Mutating a minibinder against isopentenyl-diphosphate Delta-isomerase

The target is isopentenyl-diphosphate Delta-isomerase from Ochrophyta.

Target sequence: MTQEDMMMKDMLIRTGNDDSIVGPASKFEAHTFSDETPRGAVHRAFSVFLFNSNNEMLITKRASTKITFPNVWTNACCSHPLYSQTPEEVDQNSPQDIASRSGKIESSGAKHAAIRKLDHELGVVPGSVPHSSFRFLTRFHYWASDTVTYGAEAPWGEHEIDYILFSRQQGDVPLTLNPEEVGEVMWVDQAKLRSMFEEKDLLWSPWFQGIMKLKGWEFWDNLDAIIEGKSEGCKDTEIHYFDPPEEFFARYNK

Starting binder sequence: GEESAEEKARKLIRLKKLVKAFRQASDEFIKIAKKLGASEEDIKKVSDASNDFIRAMSRVVRRLAR

Computed backbone of the complex, before any changes:
Amino acid sequence: MTQEDMMMKDMLIRTGNDDSIVGPASKFEAHTFSDETPRGAVHRAFSVFLFNSNNEMLITKRASTKITFPNVWTNACCSHPLYSQTPEEVDQNSPQDIASRSGKIESSGAKHAAIRKLDHELGVVPGSVPHSSFRFLTRFHYWASDTVTYGAEAPWGEHEIDYILFSRQQGDVPLTLNPEEVGEVMWVDQAKLRSMFEEKDLLWSPWFQGIMKLKGWEFWDNLDAIIEGKSEGCKDTEIHYFDPPEEFFARYNK
Amino acid sequence: GEESAEEKARKLIRLKKLVKAFRQASDEFIKIAKKLGASEEDIKKVSDASNDFIRAMSRVVRRLAR
């Protein structure tokens, strides 16, 4: 039914902490943090880490007009797979699903969502970063209230099972920024990114900070092996939990 | 007749943007006031009031979104 399909097209994939699908959630429901729902609703997400031929990482500054986490630097693209998309964006990765496939995690849906959002946010036309170029590495579980923007009573935040997708461009892929989503971009090597983390006036997304601390630098050190398919990242069936930096705890999170 | 679901969603987004604009204005007020020598006590009163207002506005948004 097309009307029902249209309603589902904006619905997030709500999960348990184990990445089992619970059902749809609206963006309002999933991202609303309050005394009643201190960490909103856990939902599936993806994070694209995009590299150029010089192994520099694309970082983006979220537009100042974004409601949640405006003005923060982060990886290339962070967004959500959705229901009722074509091509399909729903992956099945409960512990039972993974066991039935001898430990293989599905990521094809997340890769389709990444292609859609790279186009929407950065003007990367479909085909420029093809589905086959993405390497799924692992899943993280994190949350954060947007207290940096809204203070101790922050009404919104993120709570995600986040699929990590790496890709490296072989040639030029022109970017056309969507100013409603992305305010600025930069290609950085490791030394530059480390230097930028030391700058007092820059804001960083809580998920980028956590991902880089736990596995991101290690993945970057092994980028050639990962891109060439020699890494065993797909064998990592763990969901790696982290708390956000303390500044992202609202009153109702303590 | 009432507003379409799409029109309601757009107005809810406007309300959320107004919450952000209020917080930005409050933060700028505090920044300027500190530079002009406002006491820590007076700054805390403004900050506490801003947090109270954010909580009140977010409750309204939550109730309207139900």

All structures and binding outcomes here are computed predictions, not measurements.

Round 1. We begin with K16→V + R23→M, in the binder's first helix. K16 lies against the target's F28, I67 and W156, while R23 rests on target Y150 and hydrogen-bonds to its backbone. The pair is predicted to be severely damaging, and no reliable complex emerges. Losing the arginine's hydrogen bond may contribute, but we cannot separate the two mutations.

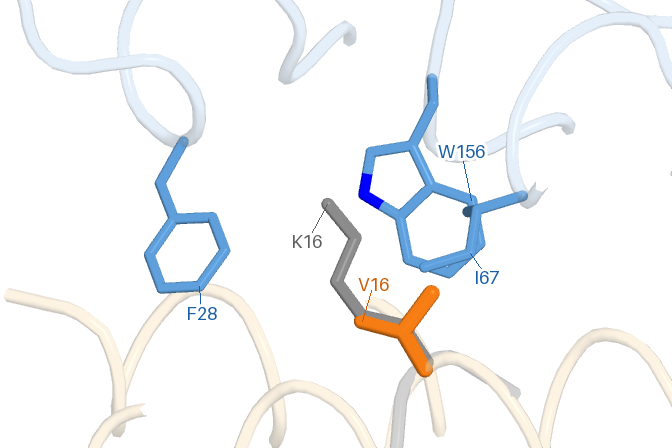
K16→V is overlaid on the earlier pose near target F28, I67 and W156, with the old side chain gray, the new one orange and target residues blue. These views use one predicted model apiece and draw its polar contacts as dashes; a bond that most other predictions lack is treated as absent in the text.

Round 2. Back on the starting design, V19→I changes a first-helix residue that sits against the target's Y150 and W156. The prediction is that this is very damaging, leaving the binder's placement uncertain. Isoleucine is only one carbon larger, so space beside these rings may be tight.

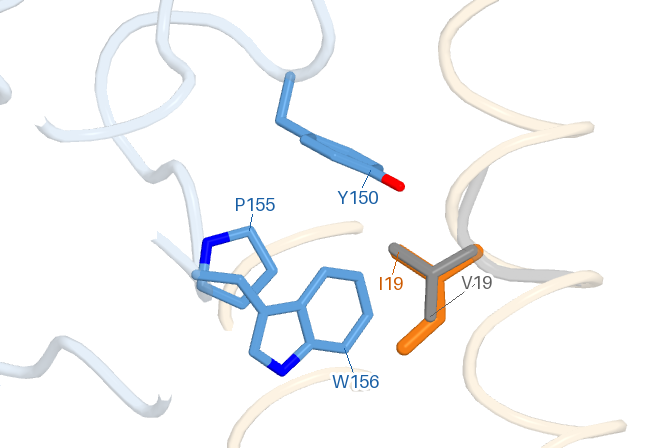
V19→I is overlaid on the earlier pose beside target Y150, P155 and W156.

Round 3. Next comes I13→V + R23→H. Binder I13 only grazes the target's F28 and I67, and R23 bonds to the backbone of target Y150. Together they are predicted to be strongly damaging, with no dependable bound arrangement. Histidine may lack arginine's reach, though the smaller residue at 13 could also matter.

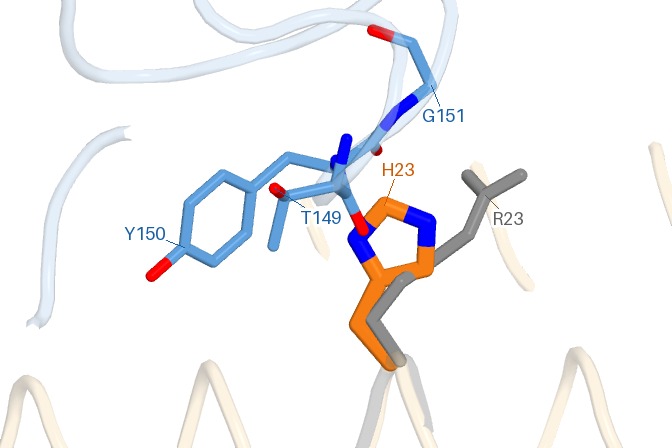
R23→H is overlaid on the earlier pose near target T149, Y150 and G151.

Round 4. A9→W + N51→R alters both helices. A9, in the first, brushes target F28, and N51, in the second, leans on target E153. This combination is predicted to be highly damaging, and the binder has no convincing position. Either larger side chain might crowd the interface.

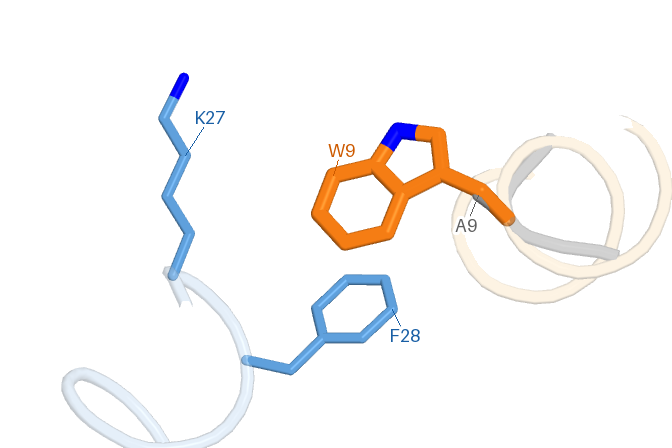
A9→W is overlaid on the earlier pose next to target K27 and F28.

Round 5. V60→I changes a second-helix residue that makes no consistent contact with the target. It is predicted to be severely damaging. No trustworthy complex results, and the contacts do not explain why.

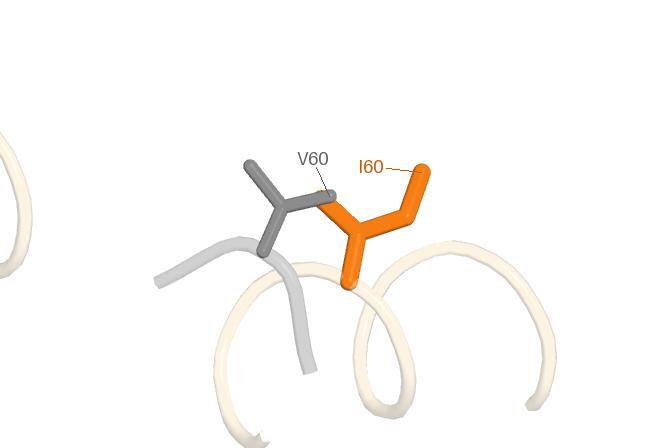
V60→I is shown with no target residue close enough to draw.

Round 6. L12→F puts an aromatic ring where a first-helix leucine meets the target's F28. The mutation is predicted to be very damaging, and the binding mode becomes uncertain. Aromatic rings can pair well, but the rigid phenylalanine may not fit the space that leucine fills.

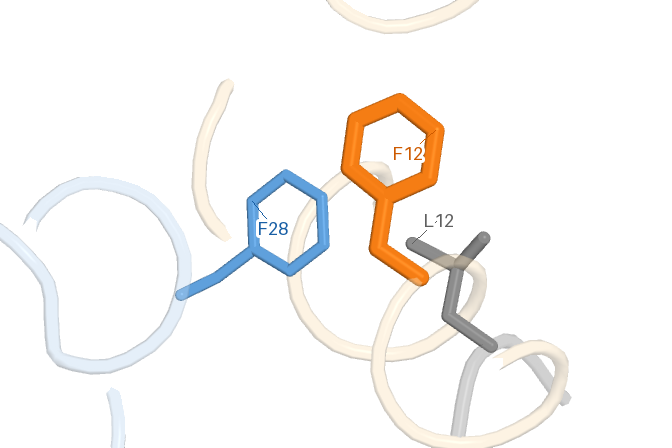
L12→F is shown beside target F28.

Round 7. Still on the starting design, we have K16→L + Q24→N. K16 touches the target's F28, I67 and W156, whereas Q24, further along the first helix, has no regular partner. The pair is predicted to be strongly advantageous and becomes the best design so far. The binder shifts, with L16 settling against target Y150, P155 and W156, and N24 just reaching target S64 and N71. Binder E6, A9 and I13 gain contacts with target M8, F28 and E4, respectively, although K20 loses its bonds to the target backbone at T65 and K66, and R23 its bond at Y150. Leucine plausibly suits this nonpolar patch better than a charged lysine, but neither mutation is tested alone.

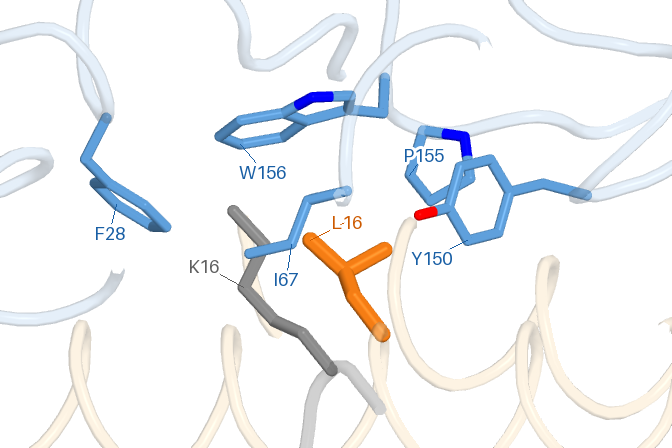
K16→L is shown among target F28, I67, Y150, P155 and W156.

Round 8. With both mutations carried forward, I54→L reshapes a second-helix side chain resting on target Y150. It is predicted to be tolerated, with no real gain, so isoleucine stays. L54 only skims target T149, Y150 and G151, while binder K20 regains its backbone bonds to target T65 and K66. Small losses and gains may cancel.

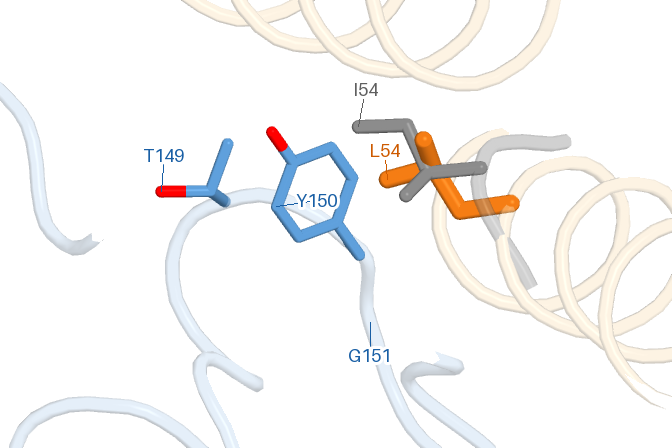
I54→L is shown near target T149, Y150 and G151.

Round 9. F53→L changes the neighbouring binder residue, which has no lasting target contact. This is predicted to be tolerated, and the best design so far is unchanged. Leucine also stays clear of the target, which probably explains the indifference.

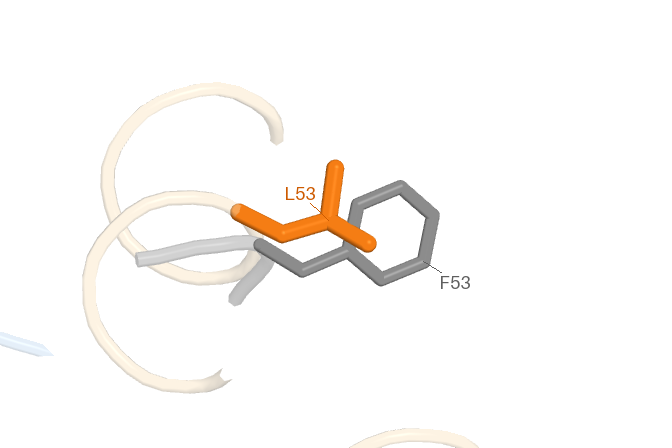
F53→L is shown without target residues, as none lies near enough.

Round 10. I54→W replaces the isoleucine that touches target Y150. The change is predicted to be damaging. Tryptophan spreads over the target from V148 to G151 and hydrogen-bonds to the backbone of T149. Meanwhile, binder K20 bonds to the backbone of target K66 but loses its packing against K66 and P70. The bulky ring may disturb the nearby fit, so touching more of the target need not help.

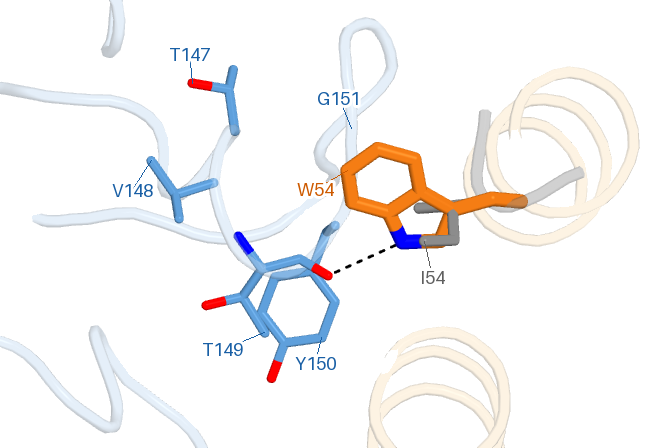
I54→W is shown along the target stretch from T147 to G151.

Round 11. Now consider R55→N + R62→N, in the second helix. R55 touches target A152 and forms a salt bridge with E153. R62 touches target S34, pairs with D35 and bonds to the backbone of A154. The double mutation is predicted to be advantageous and joins the best design so far. N55 hydrogen-bonds to the backbone of target A152, and N62 stays against target S34. Binder R66 takes over the salt bridge to target D35, and binder N24 gains a backbone bond to target S64. Shorter polar side chains may fit here more comfortably, though the credit belongs to the pair.

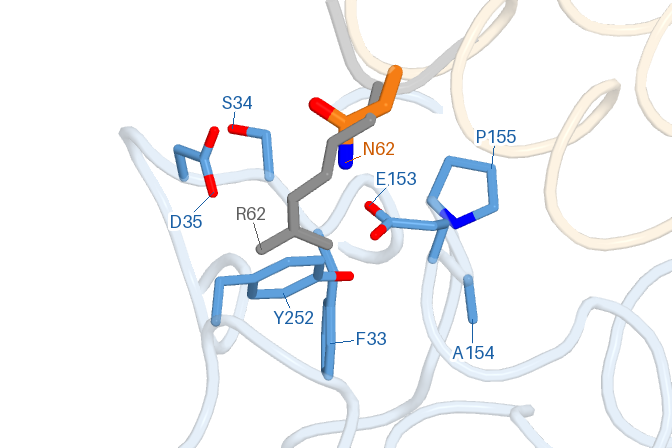
R62→N is shown with nearby target residues, including S34, D35 and A154.

Round 12. On this new background comes K20→F. The binder's lysine hydrogen-bonds to the backbone of target S64 and lies among T65, K66, I67, P70, T149 and Y150. Phenylalanine is predicted to be severely damaging. It still touches target T65, K66, I67 and Y150, but gives up the hydrogen bond and the contacts with P70 and T149. A broad, rigid ring probably fits this site poorly.

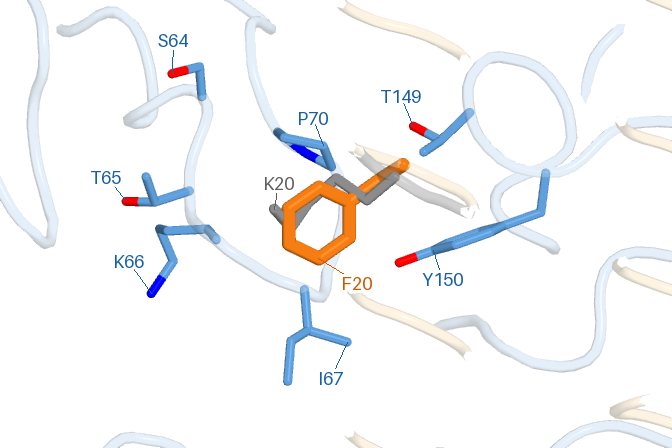
K20→F is shown amid target S64 to I67, P70, T149 and Y150.

Round 13. L12→S + L16→Y replaces two binder leucines. L12 contacts target F28, and L16 contacts target I67, Y150, P155 and W156. The result is predicted to be highly damaging. S12 hardly reaches F28, while Y16 keeps its ring-bearing partners but loses I67. The binder's R10 and I13 also lose touch with target M8 and M7, respectively. Lost nonpolar packing at 12, added bulk at 16, or both could be responsible.

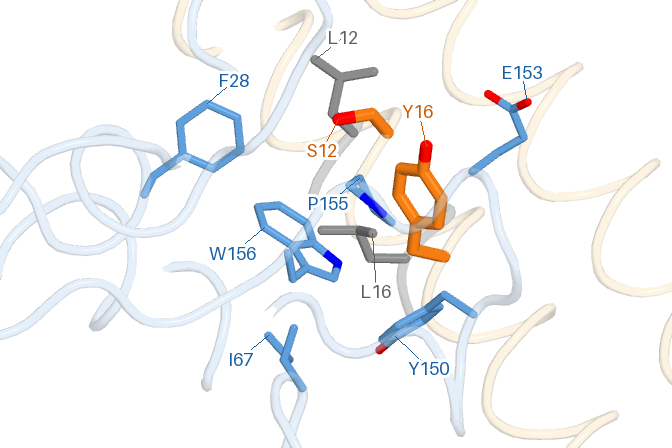
L12→S + L16→Y is shown with target residues including F28, I67, Y150 and W156.

Round 14. K20→R + I54→V changes the lysine bonded to target S64 and the isoleucine against target Y150. The pair is predicted to be tolerated and is not carried forward. R20 bonds to the backbone of target T65 instead, and V54 still meets Y150. Each replacement seems to preserve enough of the original chemistry.

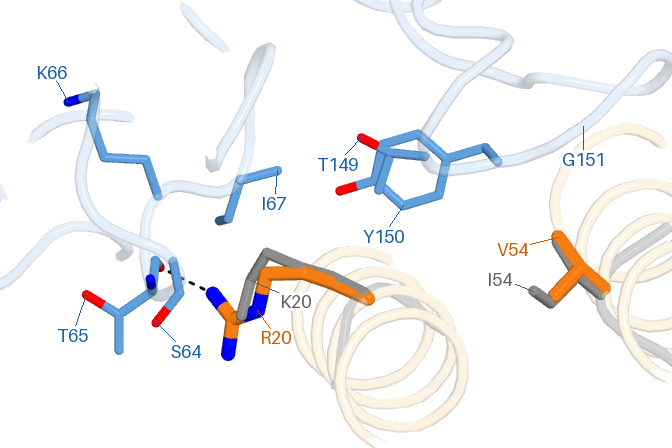
K20→R + I54→V is shown near target S64 to I67 and T149 to G151.

Round 15. In K20→Q + N62→Y, the lysine that reaches target S64 changes along with the asparagine beside target S34. This is predicted to be damaging. Q20 bonds to the target backbone at S64 and K66, and Y62 meets target F33, P155 and Y252. However, position 20 no longer touches target I67 or Y150, and binder L16 also loses I67. That lost packing may outweigh the new contacts, though either mutation could be the cause.

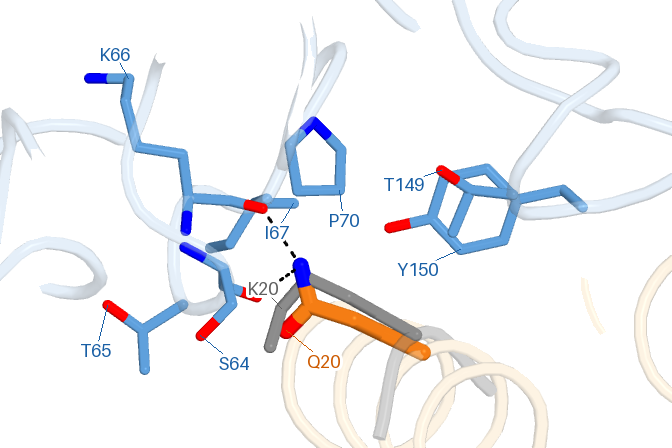
K20→Q is shown with target residues including S64, K66, I67 and Y150.

Round 16. K20→V puts a short, branched side chain in place of the lysine, which bonds to target S64 and has I67, P70 and Y150 among its target neighbours. It is predicted to be advantageous, giving a new best design so far. Valine loses the hydrogen bond but keeps I67, P70 and Y150, and binder S58 now also rests on Y150. A compact hydrophobic group likely suits these residues, without the cost of burying a charge or accommodating a ring.

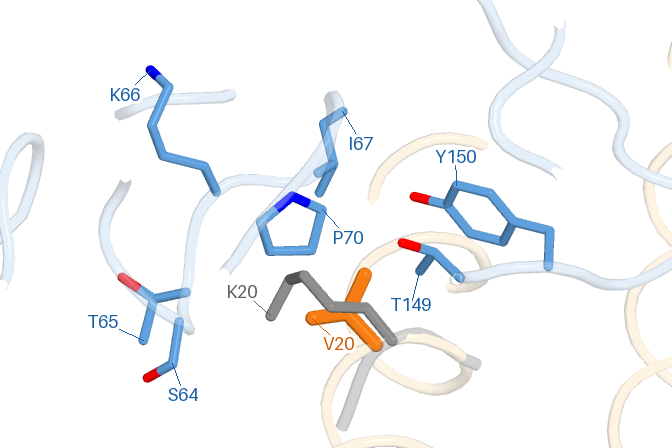
K20→V is shown with target residues including S64, I67, P70 and Y150.

Round 17. With valine retained, R23→W replaces an arginine that now hydrogen-bonds to the target backbone at V148 and T149. The mutation is predicted to be severely damaging, and the binder can no longer be placed reliably. Tryptophan probably cannot reproduce arginine's reach and hydrogen bonding, a reading that also fits the earlier pairs containing methionine or histidine here.

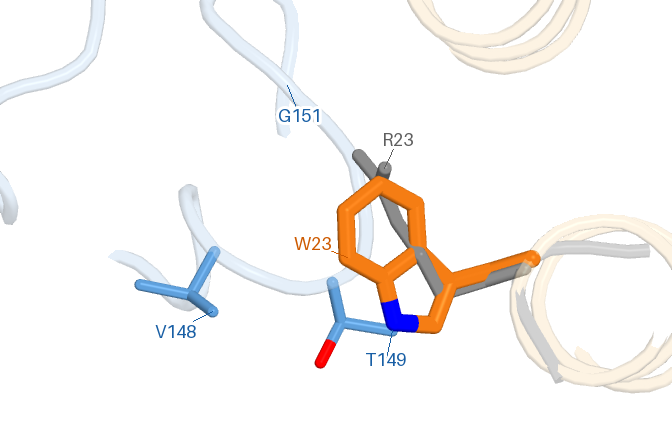
R23→W is overlaid on the earlier pose near target V148, T149 and G151.

The best design overall comes from round 16 and carries K16→L + K20→V + Q24→N + R55→N + R62→N. Together these mutations are predicted to be strongly advantageous over the start, and the interface is modelled with confidence.

Final binder sequence: GEESAEEKARKLIRLLKLVVAFRNASDEFIKIAKKLGASEEDIKKVSDASNDFINAMSRVVNRLAR

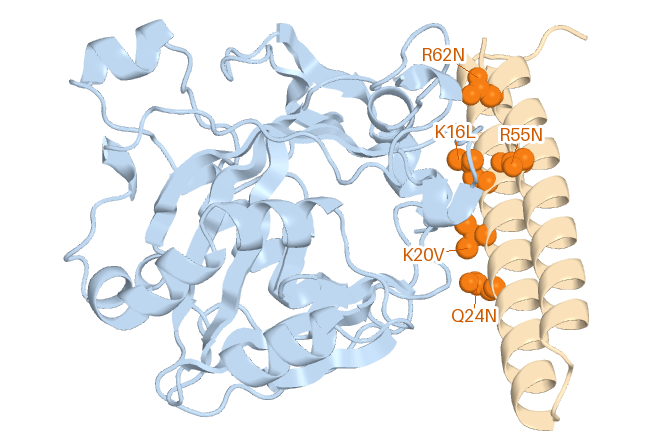
The whole final complex is shown with the target pale blue, the binder pale orange and the side chains that differ from the start as orange spheres.

So what does this target want? The predictions favor modestly sized aliphatic side chains against the target's I67, P70, Y150 and W156: leucine at binder position 16, valine at 19 and 20, and isoleucine at 54, where leucine or valine also appears acceptable. Beside this core, binder A9, L12 and I13 cover target F28, with A9 and I13 also reaching M8.

Around the nonpolar contacts, the predictions favor side chains that hydrogen-bond to the target backbone: arginine at binder position 23, and asparagine at 24 and 55, though each asparagine is tested only with another mutation. Binder N62 rests on target S34, and binder R10, R59 and R66 supply positive charges opposite target D5, E153 and D35, respectively.

The predictions argue against aromatic rings at binder positions 12, 20 and 54, against replacing R23, and against even the small step from valine to isoleucine at 19 or 60. Rings at 9, 16 and 62 are suspect too, on the weaker evidence of paired mutations. On this surface, a close fit appears to matter more than a bigger side chain.